Side-chain swaps in a minibinder against a stress-response A/B barrel protein

The starting design was a helical minibinder of 82 residues, modelled against helices and a loop of its target, a stress-response A/B barrel domain-containing protein from Dothideomycetes.

The binder began as: ENFLERLIKVGVNIYKKAKTAKEVLKVAKEEGQKDSVDLEDMFGSMFEKMAKKSLEFIKAAKPKTDEEMAKAVLKFLEKNLV

The target sequence was: MPKIVRLTFFKIGDKDTIQEVIGLYSTLAQDATKDGKQYIQLSQASAPYEDHRNQGYNLMARCVFDSLTDMEYFDQADEVHAGIKKQLMPKFEARPLIIYSDMQ

Folding the sequences together gives this model.
């Protein structure tokens, strides 16, 4: 089965939050476990370059999973990811854009 | 009032009034307009599916107060918005 790549684009109203969250995504693949095992194949986030085509998105995250089941666990049950959400959600200026596909 | 606070407020008002998925769809449009949140636009083609999913989630939480309802709505948003 192909791996899953997930891209998340955020509109965050606070620059300090952006930098803090970039740090949290950088350790997420090491810290998060499912049944005592690391399951996130890659996790990173960054602030995009300023560009008029950004449409206001100012933080982006990329995560790779072995399966949709692992991504569902990431969304529904993972406590490290839940901690990141608690930092981000009060600072949302709009709904994040989340897209994911087979990583060919 | 930030975006998350508005979503929680709208969610609480929806589930105090609506008991079925069809009622959620109707009330969500009305309550969203009051707080400048267009839930139908936000979810697009998934609006009906999300109304059913959210109703099931809130019913399972069995909230008895406005505060418990707000916490349930927040939890649903945590699992589905990010």

Every structure and outcome here came from computation, and none from measurement.

Both ends of the binder met the target. At one end, Asn2 hydrogen-bonded to the backbone of target Pro90, Phe3 lay along the target loop from Phe92 to Arg95, and Leu4 touched target Met89. At the other, Glu78 and Lys79 made backbone hydrogen bonds to target Lys85 and Gln76, while Leu81 and Val82 rested on a largely hydrophobic patch around target Phe92. From the middle of the binder, Met42 and Phe43 leaned on target Arg95. Each mutant was made from the best design so far, the working design, and compared with it.

The first mutant changed Phe3 to Asp and Phe43 to Tyr, and predicted affinity fell sharply. The binder could no longer be placed reliably. A small charged group in helix 1 is plausibly a poor substitute for a ring spread along the target loop, but the swap in helix 3 may have contributed too.

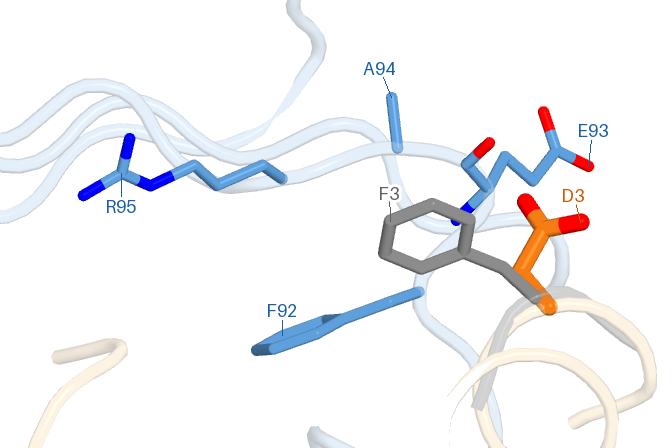
Phe3 to Asp, laid onto the earlier pose, with the old side chain gray, the new one orange and target Phe92 through Arg95 blue. Throughout, dashed lines are the polar contacts of just the one model drawn; some don't hold up in repeat predictions, and the text doesn't count them.

Phe43 to Glu, made alone, was predicted to be tolerated. The glutamate found no lasting partner, and neighboring Met42 also let go of target Arg95, which suggested that these helix 3 contacts mattered little. With nothing gained, the swap was not kept.

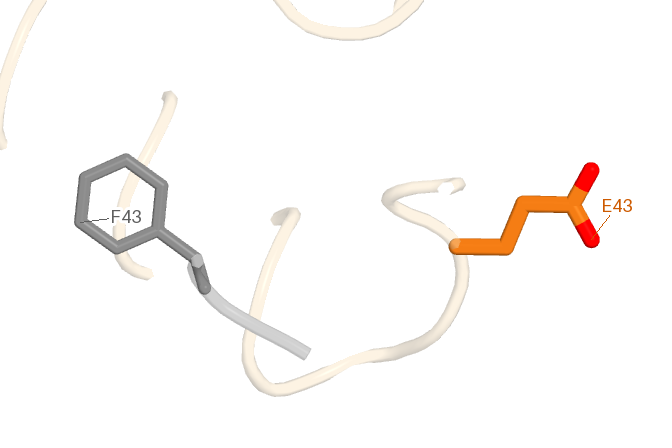
Phe43 to Glu, with the old binder laid onto the new pose and no target residue close enough to draw.

With Glu78 to Asp, predicted affinity decreased. In helix 5, the glutamate had rested against target Met89 while its backbone bonded to target Lys85, and the mutant's placement was uncertain. Aspartate keeps the charge but is one methylene shorter, so reach may have mattered, as may its weaker tendency to form a helix.

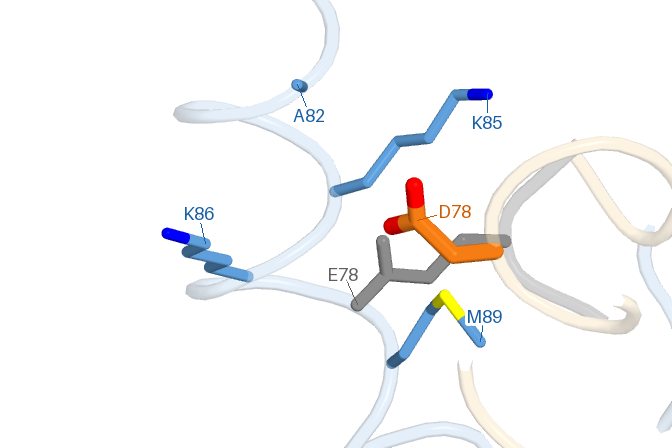
Glu78 to Asp beside target Ala82, Lys85, Lys86 and Met89.

Swapping Phe3 to Met and Leu4 to Tyr was computed to be unfavorable. The original pair had covered the target loop and Met89, whereas the new pair gave no dependable arrangement. Greasy side chains alone were apparently not enough in helix 1, though the two effects could not be separated.

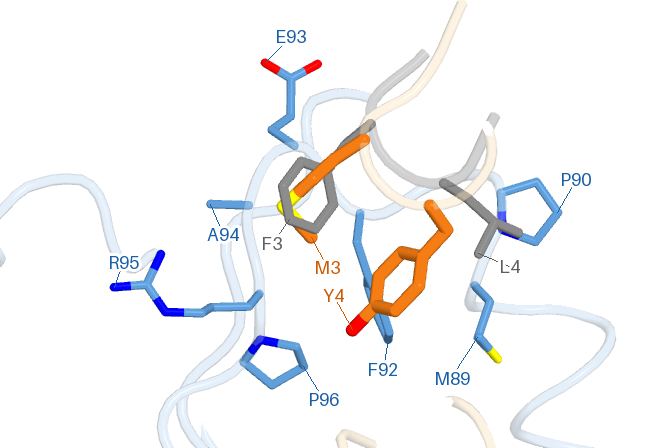
Phe3 to Met and Leu4 to Tyr, with target Met89, Pro90 and Phe92 through Pro96.

The next mutant combined Phe3 to Ser with Lys79 to Gln, and predicted affinity fell. No trustworthy complex emerged. Serine offers little surface to replace the ring on the target loop, while glutamine could in principle keep a backbone bond to target Gln76. That cast suspicion on the serine without isolating it.

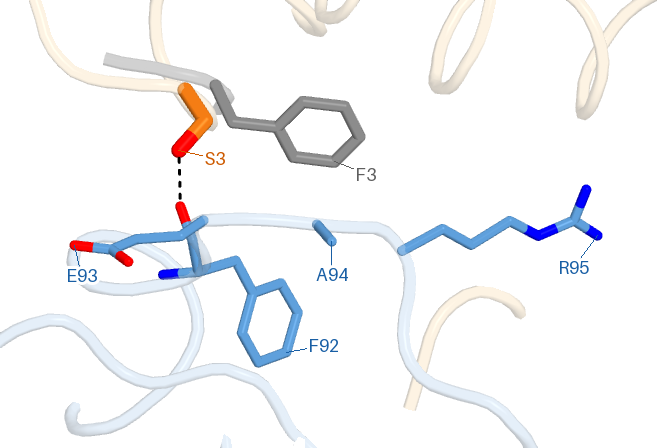
Phe3 to Ser beside target Phe92 through Arg95.

Ser36 to Ala together with Glu40 to Leu left predicted affinity about level. Neither position, one in a loop and one in helix 3, held the target steadily before or after. The binder's Met42 hydrogen bond and Phe43 contact with target Arg95 disappeared, again at no evident cost. The swaps were set aside.

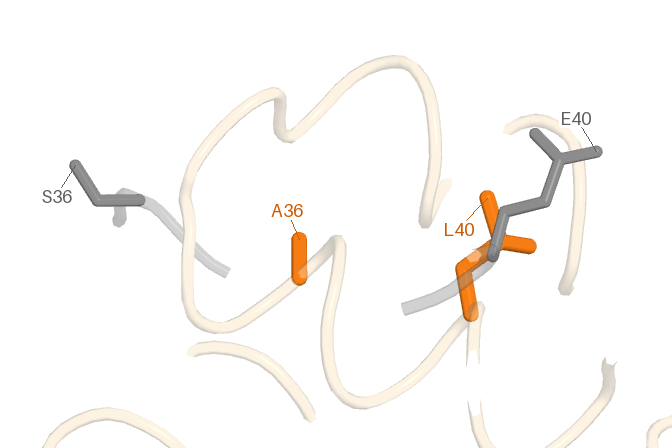
Ser36 to Ala and Glu40 to Leu, with the old binder laid onto the new pose and no target residue in range.

Asn80 to Leu was predicted to be damaging. This helix 5 asparagine had only grazed target Gln76, yet with leucine the binder had no well-defined position on the target. So faint a contact did not explain the loss.

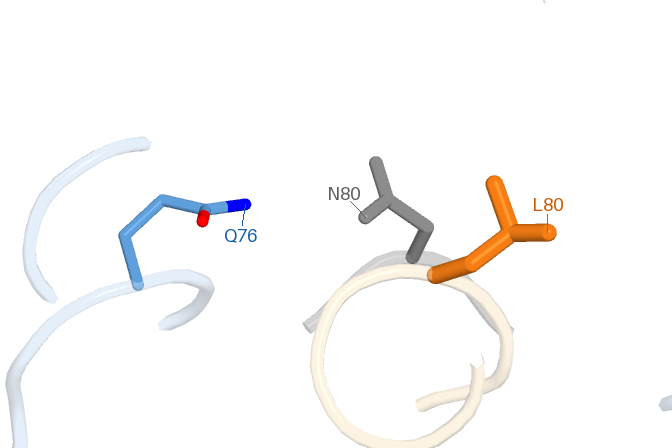
Asn80 to Leu near target Gln76.

When Phe43 to Met was paired with Leu81 to Ala, predicted affinity decreased greatly. Leu81 had reached from helix 5 to target Phe92, Arg95 and Pro96, and the mutant could not be positioned with any certainty. Since Phe43 had already proved replaceable, trimming the leucine to a methyl group seemed the likelier cause, although that swap was never made alone.

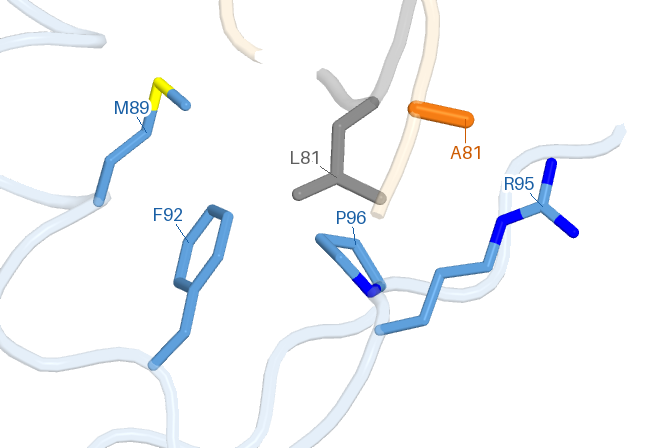
Leu81 to Ala, laid onto the earlier pose, with target Met89, Phe92, Arg95 and Pro96.

Next came Phe47 to Pro with Val82 to Phe, and predicted affinity rose. Position 47, in helix 4, had no stable contact in either form. At the binder's tip, valine had touched target Phe10, Lys85, Met89 and Phe92. Phenylalanine kept those contacts and the backbone bond to target Arg6, and extended to target Leu88, Pro96 and Ile98. Meanwhile, binder Asp41 replaced Met42 in bonding to target Arg95, and binder Phe43 lost its contact there. Fuller coverage of the hydrophobic patch was a reasonable explanation, though the proline may have played a part. Both swaps entered the working design.

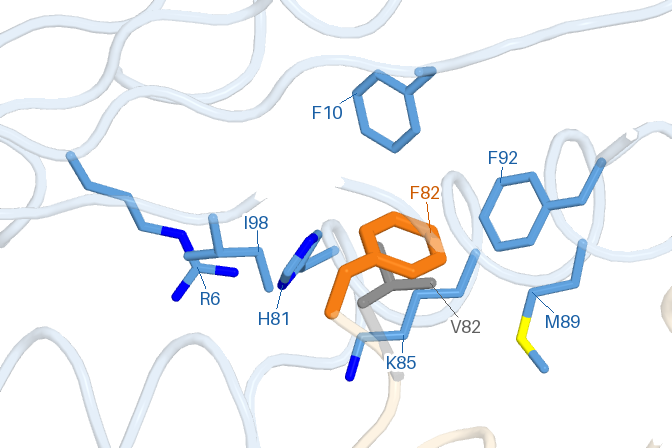
Val82 to Phe among target Arg6, Phe10, Lys85, Met89, Phe92 and Ile98.

Tyr15 to Phe was computed to be neutral. This helix 1 position did not engage the target with or without its hydroxyl group, and the tyrosine stayed.

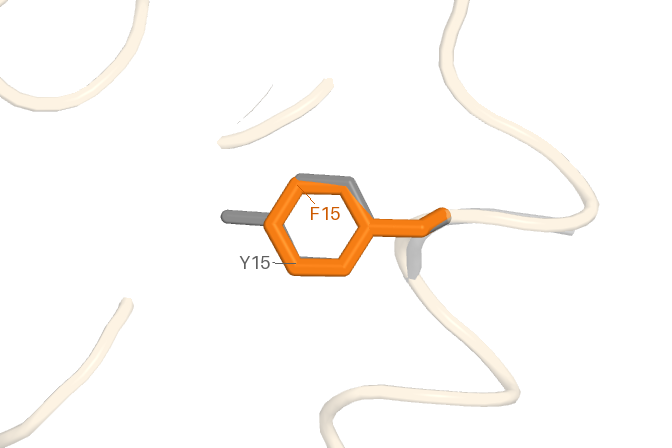
Tyr15 to Phe, with no target residue near enough to show.

Changing Phe3 to Ile and Leu81 to Lys was predicted to be severely damaging. The ring had lain along the target loop and the leucine against target Phe92 and Pro96, and no reliable complex remained. A branched isoleucine may fit the loop poorly, and lysine would bring positive charge near target Arg95. Either could have been responsible.

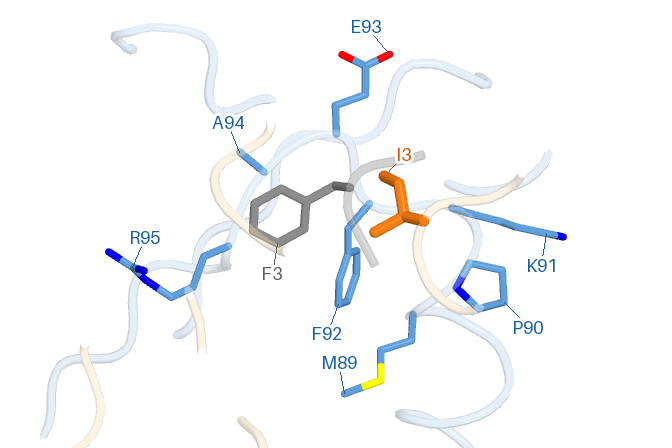
Phe3 to Ile beside target Met89 through Arg95.

With Leu81 to Met, predicted affinity increased. The methionine gave up leucine's contacts with target Phe92 and Pro96 and merely brushed target Arg95 and Ile98. Elsewhere, binder Leu74 gained contact with target Met89 and binder Glu78 with target Lys85. Against that, binder Lys75 approached the like-charged target Lys86, binder Asp41 lost its bond to target Arg95, and Phe82 lost target Arg6 and Phe10. A flexible side chain may have let helix 5 settle differently, but these mixed changes gave no clear explanation. Met81 was carried forward.

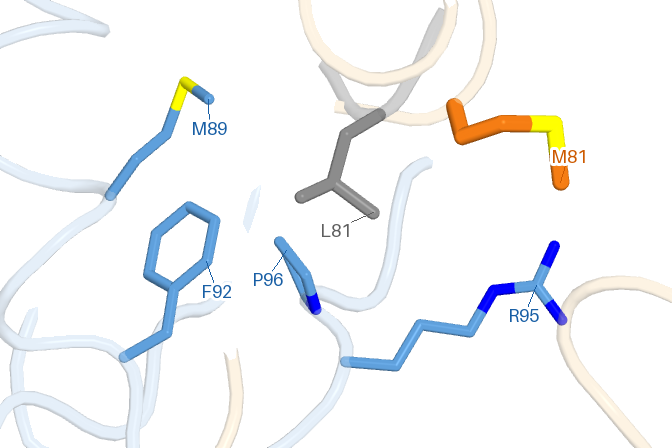
Leu81 to Met with target Met89, Phe92, Arg95 and Pro96.

Lys79 to Gly was computed to be unfavorable. The hydrogen bonds to target Gln76 gave way to glancing contact with target Asp75, Gln76 and Lys85, and easing the close approach of binder Lys75 to target Lys86 did not compensate. Glycine may have loosened the end of helix 5, since even backbone bonds depend on a residue holding its shape.

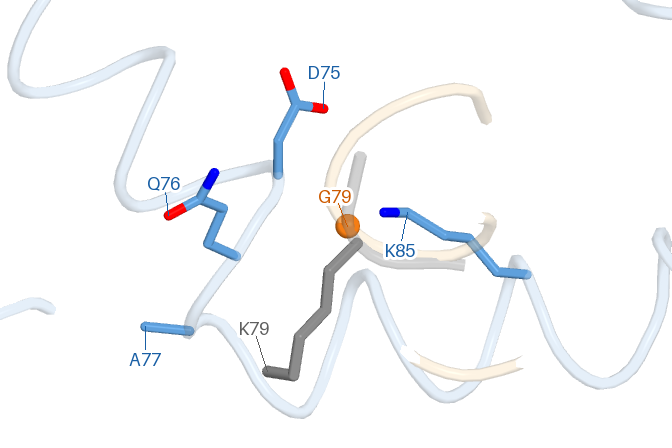
Lys79 to Gly near target Asp75, Gln76, Ala77 and Lys85.

In the mutant carrying Phe3 to His and Leu4 to Tyr, predicted affinity fell. Histidine only skimmed target Phe92, where phenylalanine had followed the loop to Arg95. Tyrosine kept target Met89 and added Pro90. Binder Ser45 also bonded to target Arg95 and Glu78 reached target Ala82 and Lys86, while Leu74 left target Met89. The additions may have failed to repay the lost loop coverage, but tyrosine could itself have been a liability.

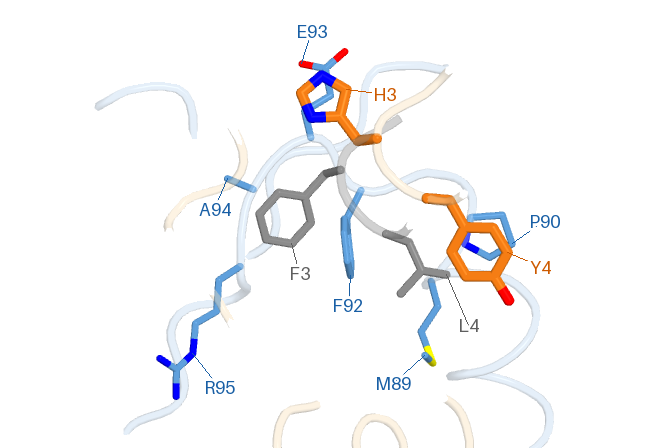
Phe3 to His and Leu4 to Tyr, with target Met89, Pro90 and Phe92 through Arg95.

Met81 to Glu was predicted to be tolerated. A marginal contact became a salt bridge with target Arg95, whose benefit was perhaps offset by the cost of taking charged groups partly out of water. The working design kept methionine.

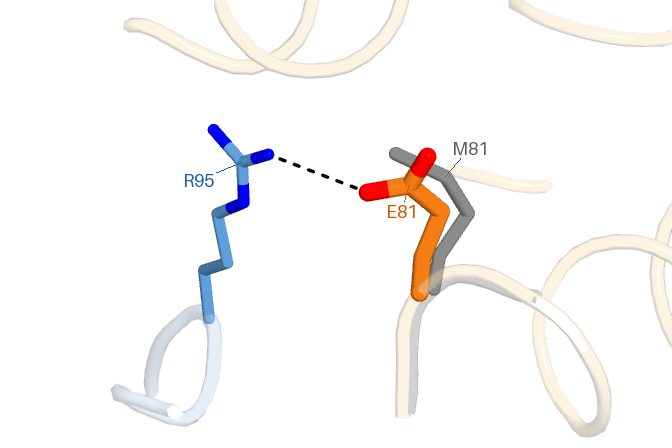
Met81 to Glu beside target Arg95.

On swapping Phe82 to Trp, predicted affinity fell steeply. Tryptophan touched the same target residues, Met89, Phe92 and Pro96, and even restored the backbone bond to target Arg6. However, binder Leu74 lost target Met89, and Lys79 lost the bond from its backbone to target Gln76. The larger ring may have fitted only by displacing helix 5.

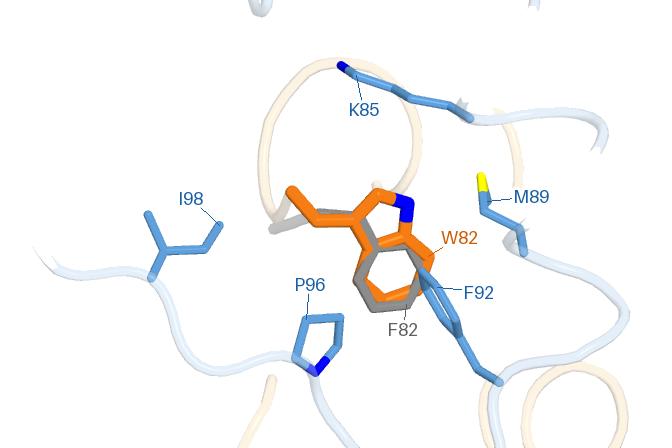
Phe82 to Trp among target Lys85, Met89, Phe92, Pro96 and Ile98.

Met46 to Asn was predicted to be advantageous. Neither side chain at this binder loop position made a persistent contact with the target. Binder Lys75 no longer sat close to target Lys86, while Met42 and Leu74 lost their contacts with target Arg95 and Met89. Asparagine often suits turns and may have helped the binder's own shape, but the contacts did not settle the reason. The swap joined the working design.

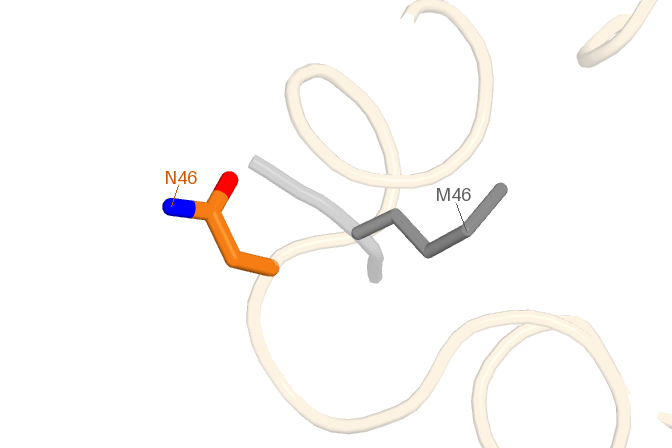
Met46 to Asn, with no target residue within drawing distance.

Combining Leu4 to Trp with Glu40 to Lys was computed to be unfavorable. By this stage Glu40 had formed a salt bridge with target Arg95, which the lysine hardly reached. Tryptophan touched target Pro90 as well as Met89, and binder Met81 gained contact with target Met89 and Pro96. This mutant alone could not distinguish the added bulk from the reversed charge.

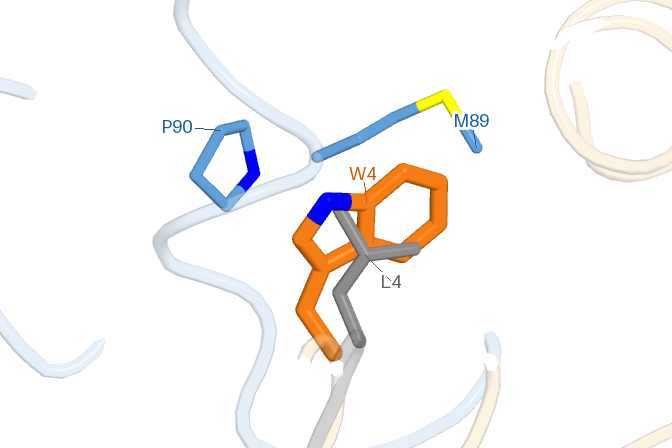
Leu4 to Trp beside target Met89 and Pro90.

Glu40 to Lys by itself left predicted affinity essentially unchanged, and was not kept. The salt bridge to target Arg95 again dwindled to a light touch, so it appeared dispensable. By inference, the previous loss owed more to the tryptophan at position 4, alone or in combination with the lysine.

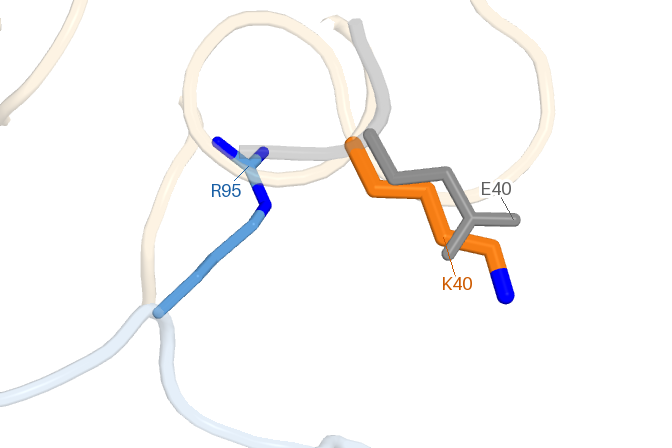
Glu40 to Lys beside target Arg95.

The best design overall carried Met46 to Asn, Phe47 to Pro, Leu81 to Met and Val82 to Phe. Its predicted affinity was far above that of the start, and its interface was modelled with confidence.

Its sequence was: ENFLERLIKVGVNIYKKAKTAKEVLKVAKEEGQKDSVDLEDMFGSNPEKMAKKSLEFIKAAKPKTDEEMAKAVLKFLEKNMF

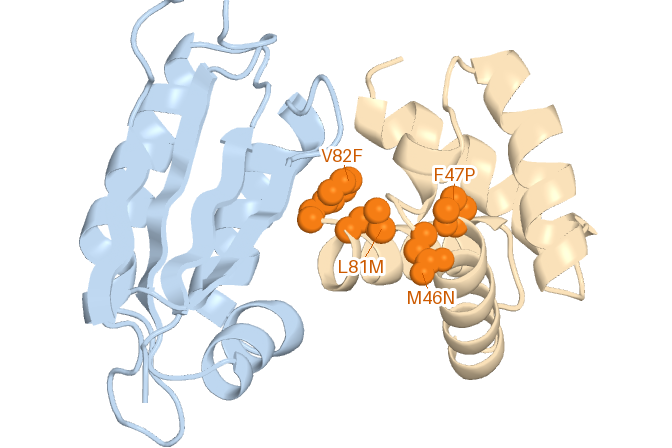
The final complex, with the target pale blue, the binder pale orange and side chains that differ from the start as orange spheres.

Taken together, the predictions favored a binder that held the surface around target Met89 and Phe92 with both ends of its chain. At binder position 3 they favored phenylalanine along the target loop, as every mutant that replaced it fared worse, although each carried a second swap. At position 82 they favored phenylalanine against target Met89, Phe92 and Pro96. Binder Leu4 and Glu78 supported these rings by touching target Met89, with Glu78 also forming a salt bridge to target Lys85, while Asn2 and Lys79 supplied hydrogen bonds to target Pro90 and Gln76. Methionine or glutamate suited position 81, and asparagine suited position 46 without touching the target steadily. Contacts from helix 3 to target Arg95, even a salt bridge, counted for little.

The predictions argued against tryptophan at binder position 82, and against aspartate at 78, glycine at 79 or leucine at 80. Less directly, they also disfavored large aromatics at 4 and alanine or lysine at 81. What they favored was a phenyl ring at each end of the binder, with the last helix seated against target Gln76 and Lys85.